Client: The target is a CHASE3 domain-containing protein from Gammaproteobacteria: MINRAHLSKRLATYQATAIFSIVFALLGFSYNAWRLEASEHNTTVRTASFEILVQLSEFERVLYAAHYDNDPTLGNPRAGWVKLGIVNDLAPLVSTSVQSHSQLLTQAWQSNWQRLGQESTAITTIEEQKQALRMQIQRELAQLN

The starting antibody Fv is: VH: QVQLQESGPGLVKPSETLSLTCTVSGFLIEYDLYHWVRQAPGKGLEWLGVIDVHDFKSYNTPFTSRLTISVDTSKNQFSLKLSSVTAADTAVYYCARVDKGQNAHWGQGTLVTVSS VL: EIVLTQSPDFQSVTPKEKVTITCRASQSVGSKLHWYQQKPDQSPKLLIKHASTLLSGIPSRFSGSGSGTDFTLTINSLEAEDAATYYCQQLGYYTSTFGQGTKLEIK

Modelled complex:
Amino acid sequence: MINRAHLSKRLATYQATAIFSIVFALLGFSYNAWRLEASEHNTTVRTASFEILVQLSEFERVLYAAHYDNDPTLGNPRAGWVKLGIVNDLAPLVSTSVQSHSQLLTQAWQSNWQRLGQESTAITTIEEQKQALRMQIQRELAQLN
Amino acid sequence: QVQLQESGPGLVKPSETLSLTCTVSGFLIEYDLYHWVRQAPGKGLEWLGVIDVHDFKSYNTPFTSRLTISVDTSKNQFSLKLSSVTAADTAVYYCARVDKGQNAHWGQGTLVTVSS
Amino acid sequence: EIVLTQSPDFQSVTPKEKVTITCRASQSVGSKLHWYQQKPDQSPKLLIKHASTLLSGIPSRFSGSGSGTDFTLTINSLEAEDAATYYCQQLGYYTSTFGQGTKLEIK
Repeated sequence: MINRAHLSKRLATYQATAIFSIVFALLGFSYNAWRLEASEHNTTVRTASFEILVQLSEFERVLYAAHYDNDPTLGNPRAGWVKLGIVNDLAPLVSTSVQSHSQLLTQAWQSNWQRLGQESTAITTIEEQKQALRMQIQRELAQLN
Repeated sequence: QVQLQESGPGLVKPSETLSLTCTVSGFLIEYDLYHWVRQAPGKGLEWLGVIDVHDFKSYNTPFTSRLTISVDTSKNQFSLKLSSVTAADTAVYYCARVDKGQNAHWGQGTLVTVSS
Repeated sequence: EIVLTQSPDFQSVTPKEKVTITCRASQSVGSKLHWYQQKPDQSPKLLIKHASTLLSGIPSRFSGSGSGTDFTLTINSLEAEDAATYYCQQLGYYTSTFGQGTKLEIK
């Protein structure tokens, strides 16, 4: 007698249940995709940060060879530019703050590399910016944990 | 045995550009540095600048506006151009190679006189 | 900018005597100071690199000492052939400065 109305409500309930299941499955897949992308971002930041720190250590060897040792092989200014180029390429992968510090280091190098081995202010100006960048990277790495 | 030879005009008029070439015998060595130095008659040595084979260069501060140093690796040559010359630029001009052991090899020098 | 000041500007010396030439830098150059000899109408000749390292072929009567700002060139027994002008040079990686020179003559 009221079987048609009861059947219609049962079909609506099945359709609503199916729609909710699909929506929750899509939300679950979307969450898993987001979580994988966040993990990839943290891995990228960590990898780029460690590589920048390696390049800064190599860059310091160039500075010392050029300023203190007068070594044309290890102290070559092209090596300094190459290492800063790698740092500048990687810095945006870490943060905008690390990128800004890498640009300040490059400016310090650009303004002072020609006076290495002659004036102590040349190396101290570059070293101050190098240390500031290194400290910023270490802060960024600490925040990932 | 590496030899360096400076060449160029011996006489340059005031306000014109002095142009010199240093020719290096043998091949250019990547880490060697090539300097330009001048000496006015009866005066001391004055460093002008330095260049390497990759065109990385540095100039003595008073000359940064007038001095251009360049390299032509296909000819094993380094060039010096000094613009707006005066009688004060009359000097013997030397090129010198400094190797990675800090040994220095000098050309014989060329006198350039600035006179009208 | 680094200024190198040599002393004396001129010295007349008896053969076989000891000669000392000084070079003072306006700021520390470590050991990046070199000594040149220049005879009339000749190119400069490197004698001593890194303040104290004598180049091959240079007589052992030449020696250098010092670090920081004060440097000396010593000729322990002057020979007639040592009459020349002597220059100190500060050599950075992409910079250089020369002293004003010291002329030695034989009495």

Where do they meet?

Consultant: Every structure and binding outcome here is a prediction, with no measurement behind it. Antibody residues are marked heavy or light and numbered sequentially along each chain; unmarked residues are the target's.

The site spans two stretches of helix and loop, around Ala66 to Trp81 and Trp113 to Ser120. Light CDR-L3 reaches both, while heavy CDR-H2 meets Arg78 and Gln114. Each round is compared with the parent, the best design so far.

Client: The first round pairs heavy p.Tyr31Asp with light p.Tyr93Ile. Heavy Tyr31 rests against Pro72 and Thr73, and light Tyr93 contacts Ala66, Pro72 and their neighbours. What does the pair do to binding?

Consultant: It weakens predicted binding. No reliable pose emerges, and this round cannot separate the two replacements.

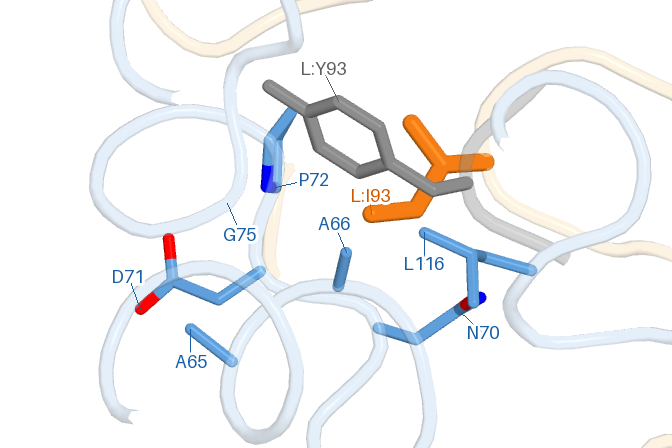
Light p.Tyr93Ile near Ala66, Pro72 and Leu116, with the old side chain gray, the new one orange and target residues blue. These views use one predicted model apiece and draw its polar contacts as dashes; the text follows the consensus of the predictions, so the two can differ.

Client: Light Gly92, in CDR-L3, grazes Asn70, Leu116 and Gly117. Is p.Gly92Ser predicted to strengthen or weaken binding?

Consultant: To weaken it. Serine's placement is uncertain, but the loop may need glycine's small size or backbone freedom.

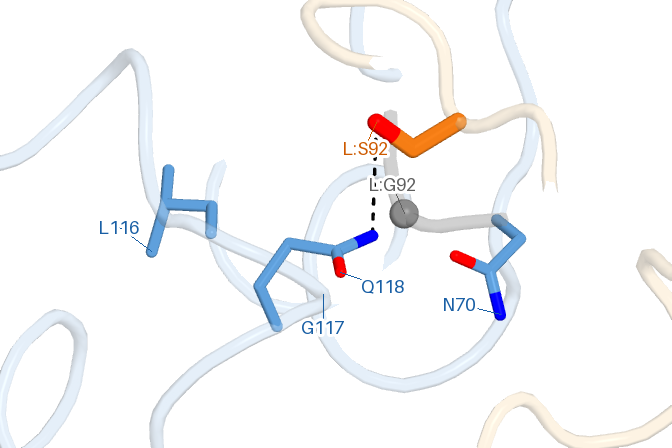
Light p.Gly92Ser beside Asn70, Leu116 and Gly117.

Client: Heavy Ser58, in CDR-H2, lies against Gln114. Explain briefly how p.Ser58Arg changes binding.

Consultant: It erodes modelled binding and leaves the pose unsettled. A long, positive side chain may fit poorly so near Arg115.

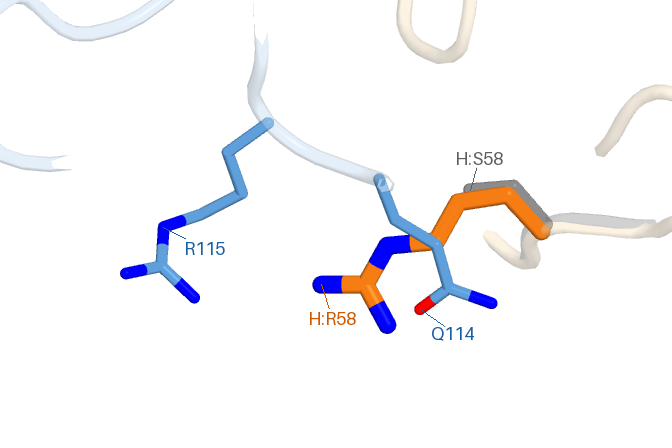
Heavy p.Ser58Arg laid onto the parent's pose, with Gln114 and Arg115.

Client: What does heavy p.Tyr31Asp do alone, removing the CDR-H1 ring from Pro72 and Thr73?

Consultant: It weakens computed binding. There are no dependable new contacts to read, though this parent may rely on the ring's packing.

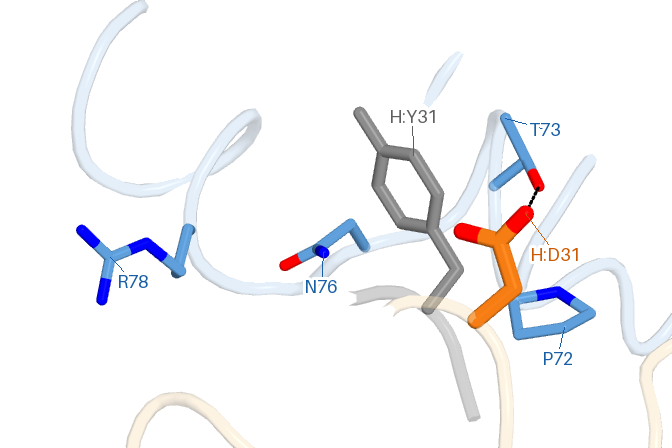
Heavy p.Tyr31Asp near Pro72 and Thr73.

Client: Heavy Asp99, in CDR-H3, has no stable target contact. Should p.Asp99Glu strengthen or weaken binding?

Consultant: It is predicted to weaken it, with no trustworthy pose. The charge is unchanged, and the contacts don't explain the loss.

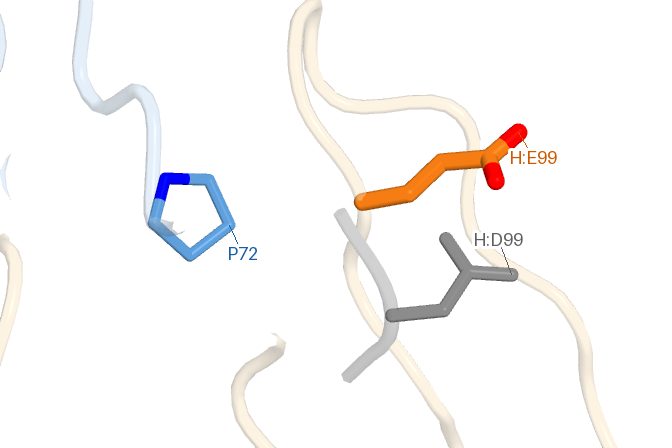
Heavy p.Asp99Glu with Pro72.

Client: Heavy His54, in CDR-H2, leans on Arg78. How does p.His54Pro change binding?

Consultant: It erodes predicted binding. The geometry is unresolved, but proline restricts the backbone and could distort the loop facing Arg78.

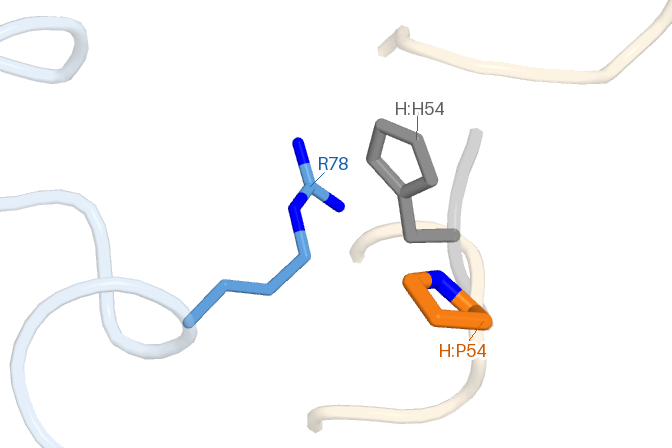
Heavy p.His54Pro beside Arg78.

Client: Heavy p.Ser58Thr alters the Gln114 contact, and light p.Tyr93Arg replaces the ring by Ala66 and Pro72. What do they do together?

Consultant: They weaken modelled binding, and neither can be placed with confidence. Threonine's branching or arginine's charge could be responsible.

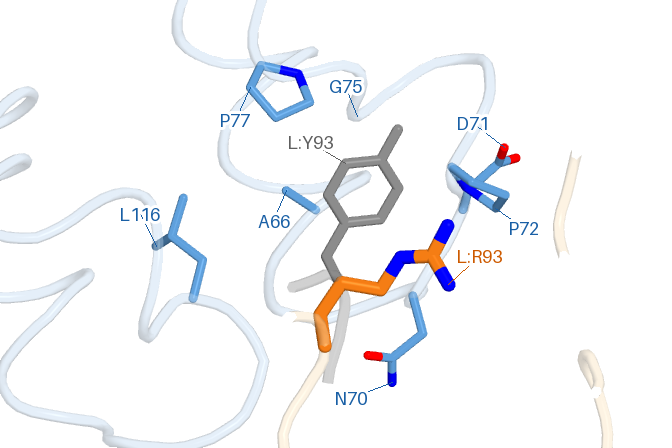
Light p.Tyr93Arg among Ala66, Asp71 and Pro72.

Client: Heavy Glu30, in CDR-H1, only brushes Arg78, while heavy Ser58 meets Gln114. Is p.Glu30Ser with p.Ser58His expected to strengthen or weaken binding?

Consultant: Expected to weaken it, without a clear pose. Lost negative charge near Arg78 and added bulk by Gln114 are both plausible causes.

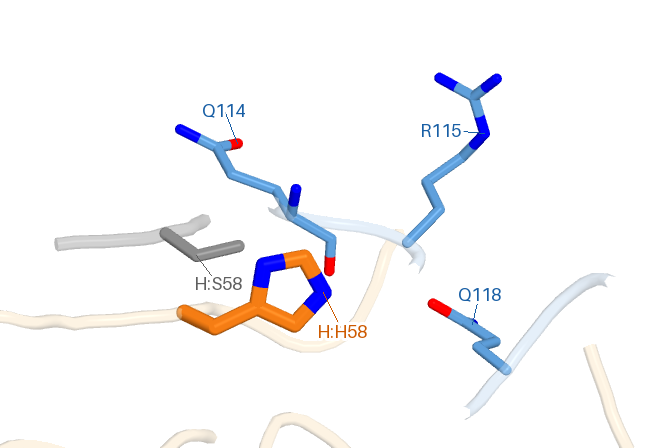
Heavy p.Ser58His near Gln114, Arg115 and Gln118.

Client: Besides its packing, light Tyr93 hydrogen-bonds to the backbones of Pro72 and Asn76, and through its own backbone to Leu116. Explain how p.Tyr93Ile alone changes binding.

Consultant: It erodes computed binding. The new contacts are uncertain, but isoleucine branches right beside the backbone, a shape that may sit badly here.

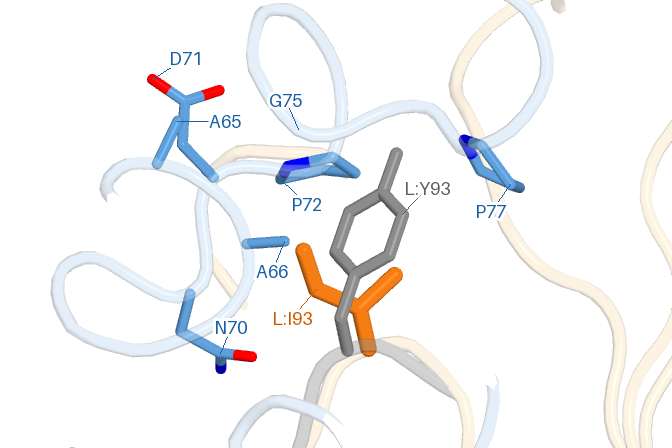
Light p.Tyr93Ile among Ala66, Asn70, Asp71 and Pro72.

Client: Heavy Lys100, in CDR-H3, rests on Pro72, and light Gln27, in CDR-L1, skims Gln118, Glu119 and Ser120. What do heavy p.Lys100Val and light p.Gln27His do to binding?

Consultant: They weaken it in the prediction. With no reliable pose and two separate patches altered, the cause stays open.

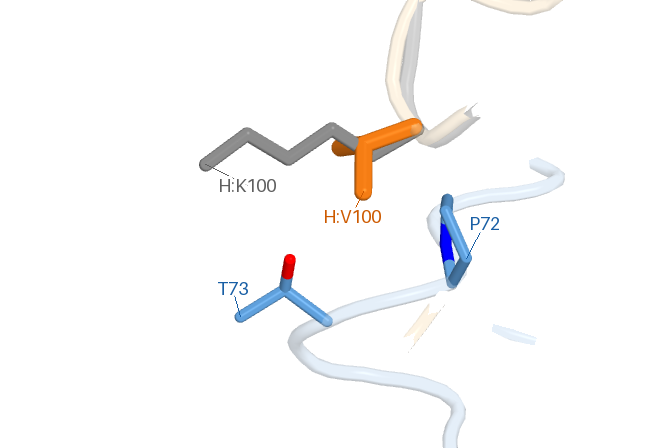
Heavy p.Lys100Val laid onto the parent's pose, with Pro72 and Thr73.

Client: Heavy p.Tyr31Leu changes the contact with Pro72 and Thr73, and heavy p.Ser58His the one with Gln114. Is predicted binding stronger or weaker?

Consultant: Weaker, and the pose is in doubt. Every variant at heavy 58 so far fares worse, although only arginine appears alone.

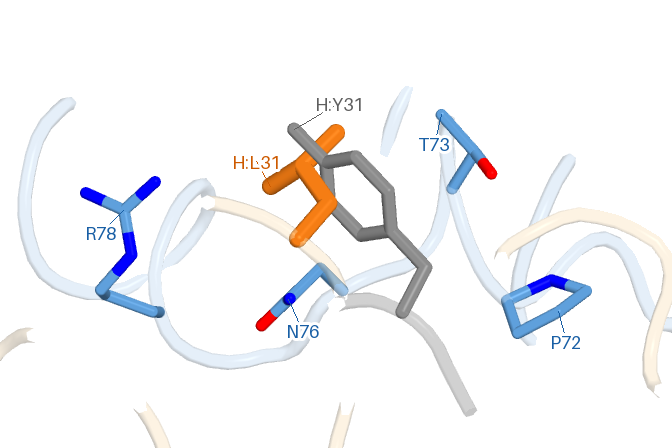
Heavy p.Tyr31Leu near Pro72 and Thr73.

Client: Light p.Tyr93Leu replaces the tyrosine lying against Ala66, Asp71, Pro72 and Gly75 through Pro77. Explain briefly how it changes binding.

Consultant: It boosts predicted binding greatly, and this variant becomes the parent. Leucine nestles against Ala66, Asn70, Asp71 and Pro72 without tyrosine's hydrogen bonds. Elsewhere, heavy His54 gains a hydrogen bond to Arg78.

A compact nonpolar side chain probably suits the alanine and proline surfaces and lets the antibody settle better. Isoleucine is the same size yet fares worse, which suggests that branching one carbon farther from the backbone matters.

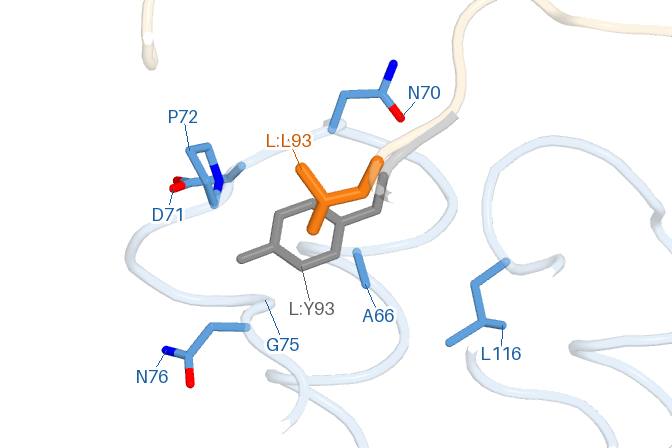
Light p.Tyr93Leu among Ala66, Asn70, Asp71 and Pro72.

Client: In this parent, heavy Phe56 of CDR-H2 touches Pro77, Arg78, Trp81 and Trp113. Light Ser31 of CDR-L1 has no consistent contact. What do heavy p.Phe56Asp and light p.Ser31Lys do to binding?

Consultant: They strengthen modelled binding, and both carry forward into the new parent. Heavy Asp56 keeps the Pro77 contact, gives up the tryptophans and forms a salt bridge with Arg78, while heavy Asp52 regains its own bridge to that arginine. In exchange, Arg78 loses a salt bridge with heavy Glu30 and the hydrogen bond with heavy His54, and light Thr95 leaves Arg115.

Light Lys31 still makes no steady contact. Two carboxylates at Arg78 are therefore the likelier explanation, but neither replacement is tested alone.

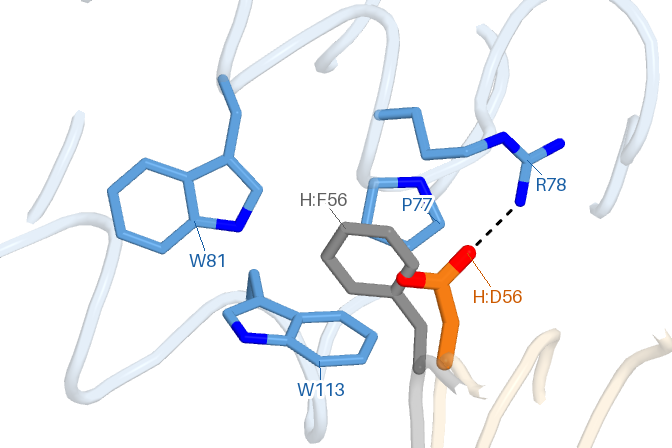
Heavy p.Phe56Asp with Pro77, Arg78, Trp81 and Trp113.

Client: Heavy Tyr31 still rests on Pro72 and Thr73, and heavy His54 on Arg78. Is p.Tyr31Asp with p.His54Phe predicted to strengthen or weaken binding?

Consultant: Neither; predicted binding stays about the same, so the parent stands. Heavy Asp31 keeps both contacts and hydrogen-bonds to Thr73, which also gains a hydrogen bond from heavy Lys100. Heavy Phe54 lies against Arg78.

The same aspartate hurts the starting design. An interface better anchored elsewhere may tolerate it, or the phenylalanine may offset a loss.

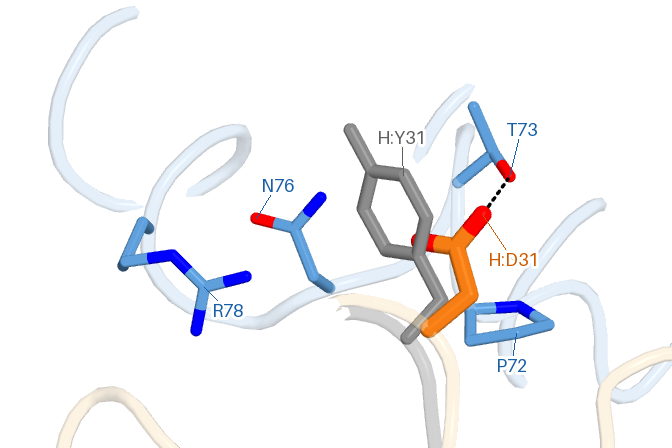
Heavy p.Tyr31Asp with Pro72, Thr73, Asn76 and Arg78.

Client: Which design ranks highest overall?

Consultant: The one carrying light p.Tyr93Leu, heavy p.Phe56Asp and light p.Ser31Lys. Its predicted binding is far better than the start's, and its interface is modelled with confidence: VH: QVQLQESGPGLVKPSETLSLTCTVSGFLIEYDLYHWVRQAPGKGLEWLGVIDVHDDKSYNTPFTSRLTISVDTSKNQFSLKLSSVTAADTAVYYCARVDKGQNAHWGQGTLVTVSS VL: EIVLTQSPDFQSVTPKEKVTITCRASQSVGKKLHWYQQKPDQSPKLLIKHASTLLSGIPSRFSGSGSGTDFTLTINSLEAEDAATYYCQQLGLYTSTFGQGTKLEIK

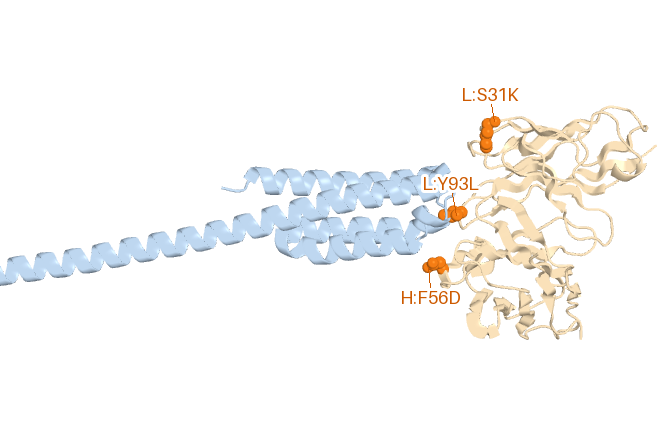
The whole final complex, with the target pale blue, the binder pale orange and side chains that differ from the start as orange spheres.

Client: So what does this target want from a binder?

Consultant: Most clearly, the predictions favor leucine at light 93, against Ala66 and Pro72. They also appear to favor aspartates at heavy 52 and 56, facing Arg78. The best design supports these with hydrogen bonds, from light Gln90, Thr95 and Thr97 to Gln118, and from light Lys32 to the backbone of His67. In that setting, heavy 31 and 54 accept aspartate and phenylalanine together.

Judging from the starting design, the predictions favor keeping light Gly92, heavy Ser58 and heavy Asp99, and avoiding isoleucine at light 93, proline at heavy 54 and arginine at heavy 58.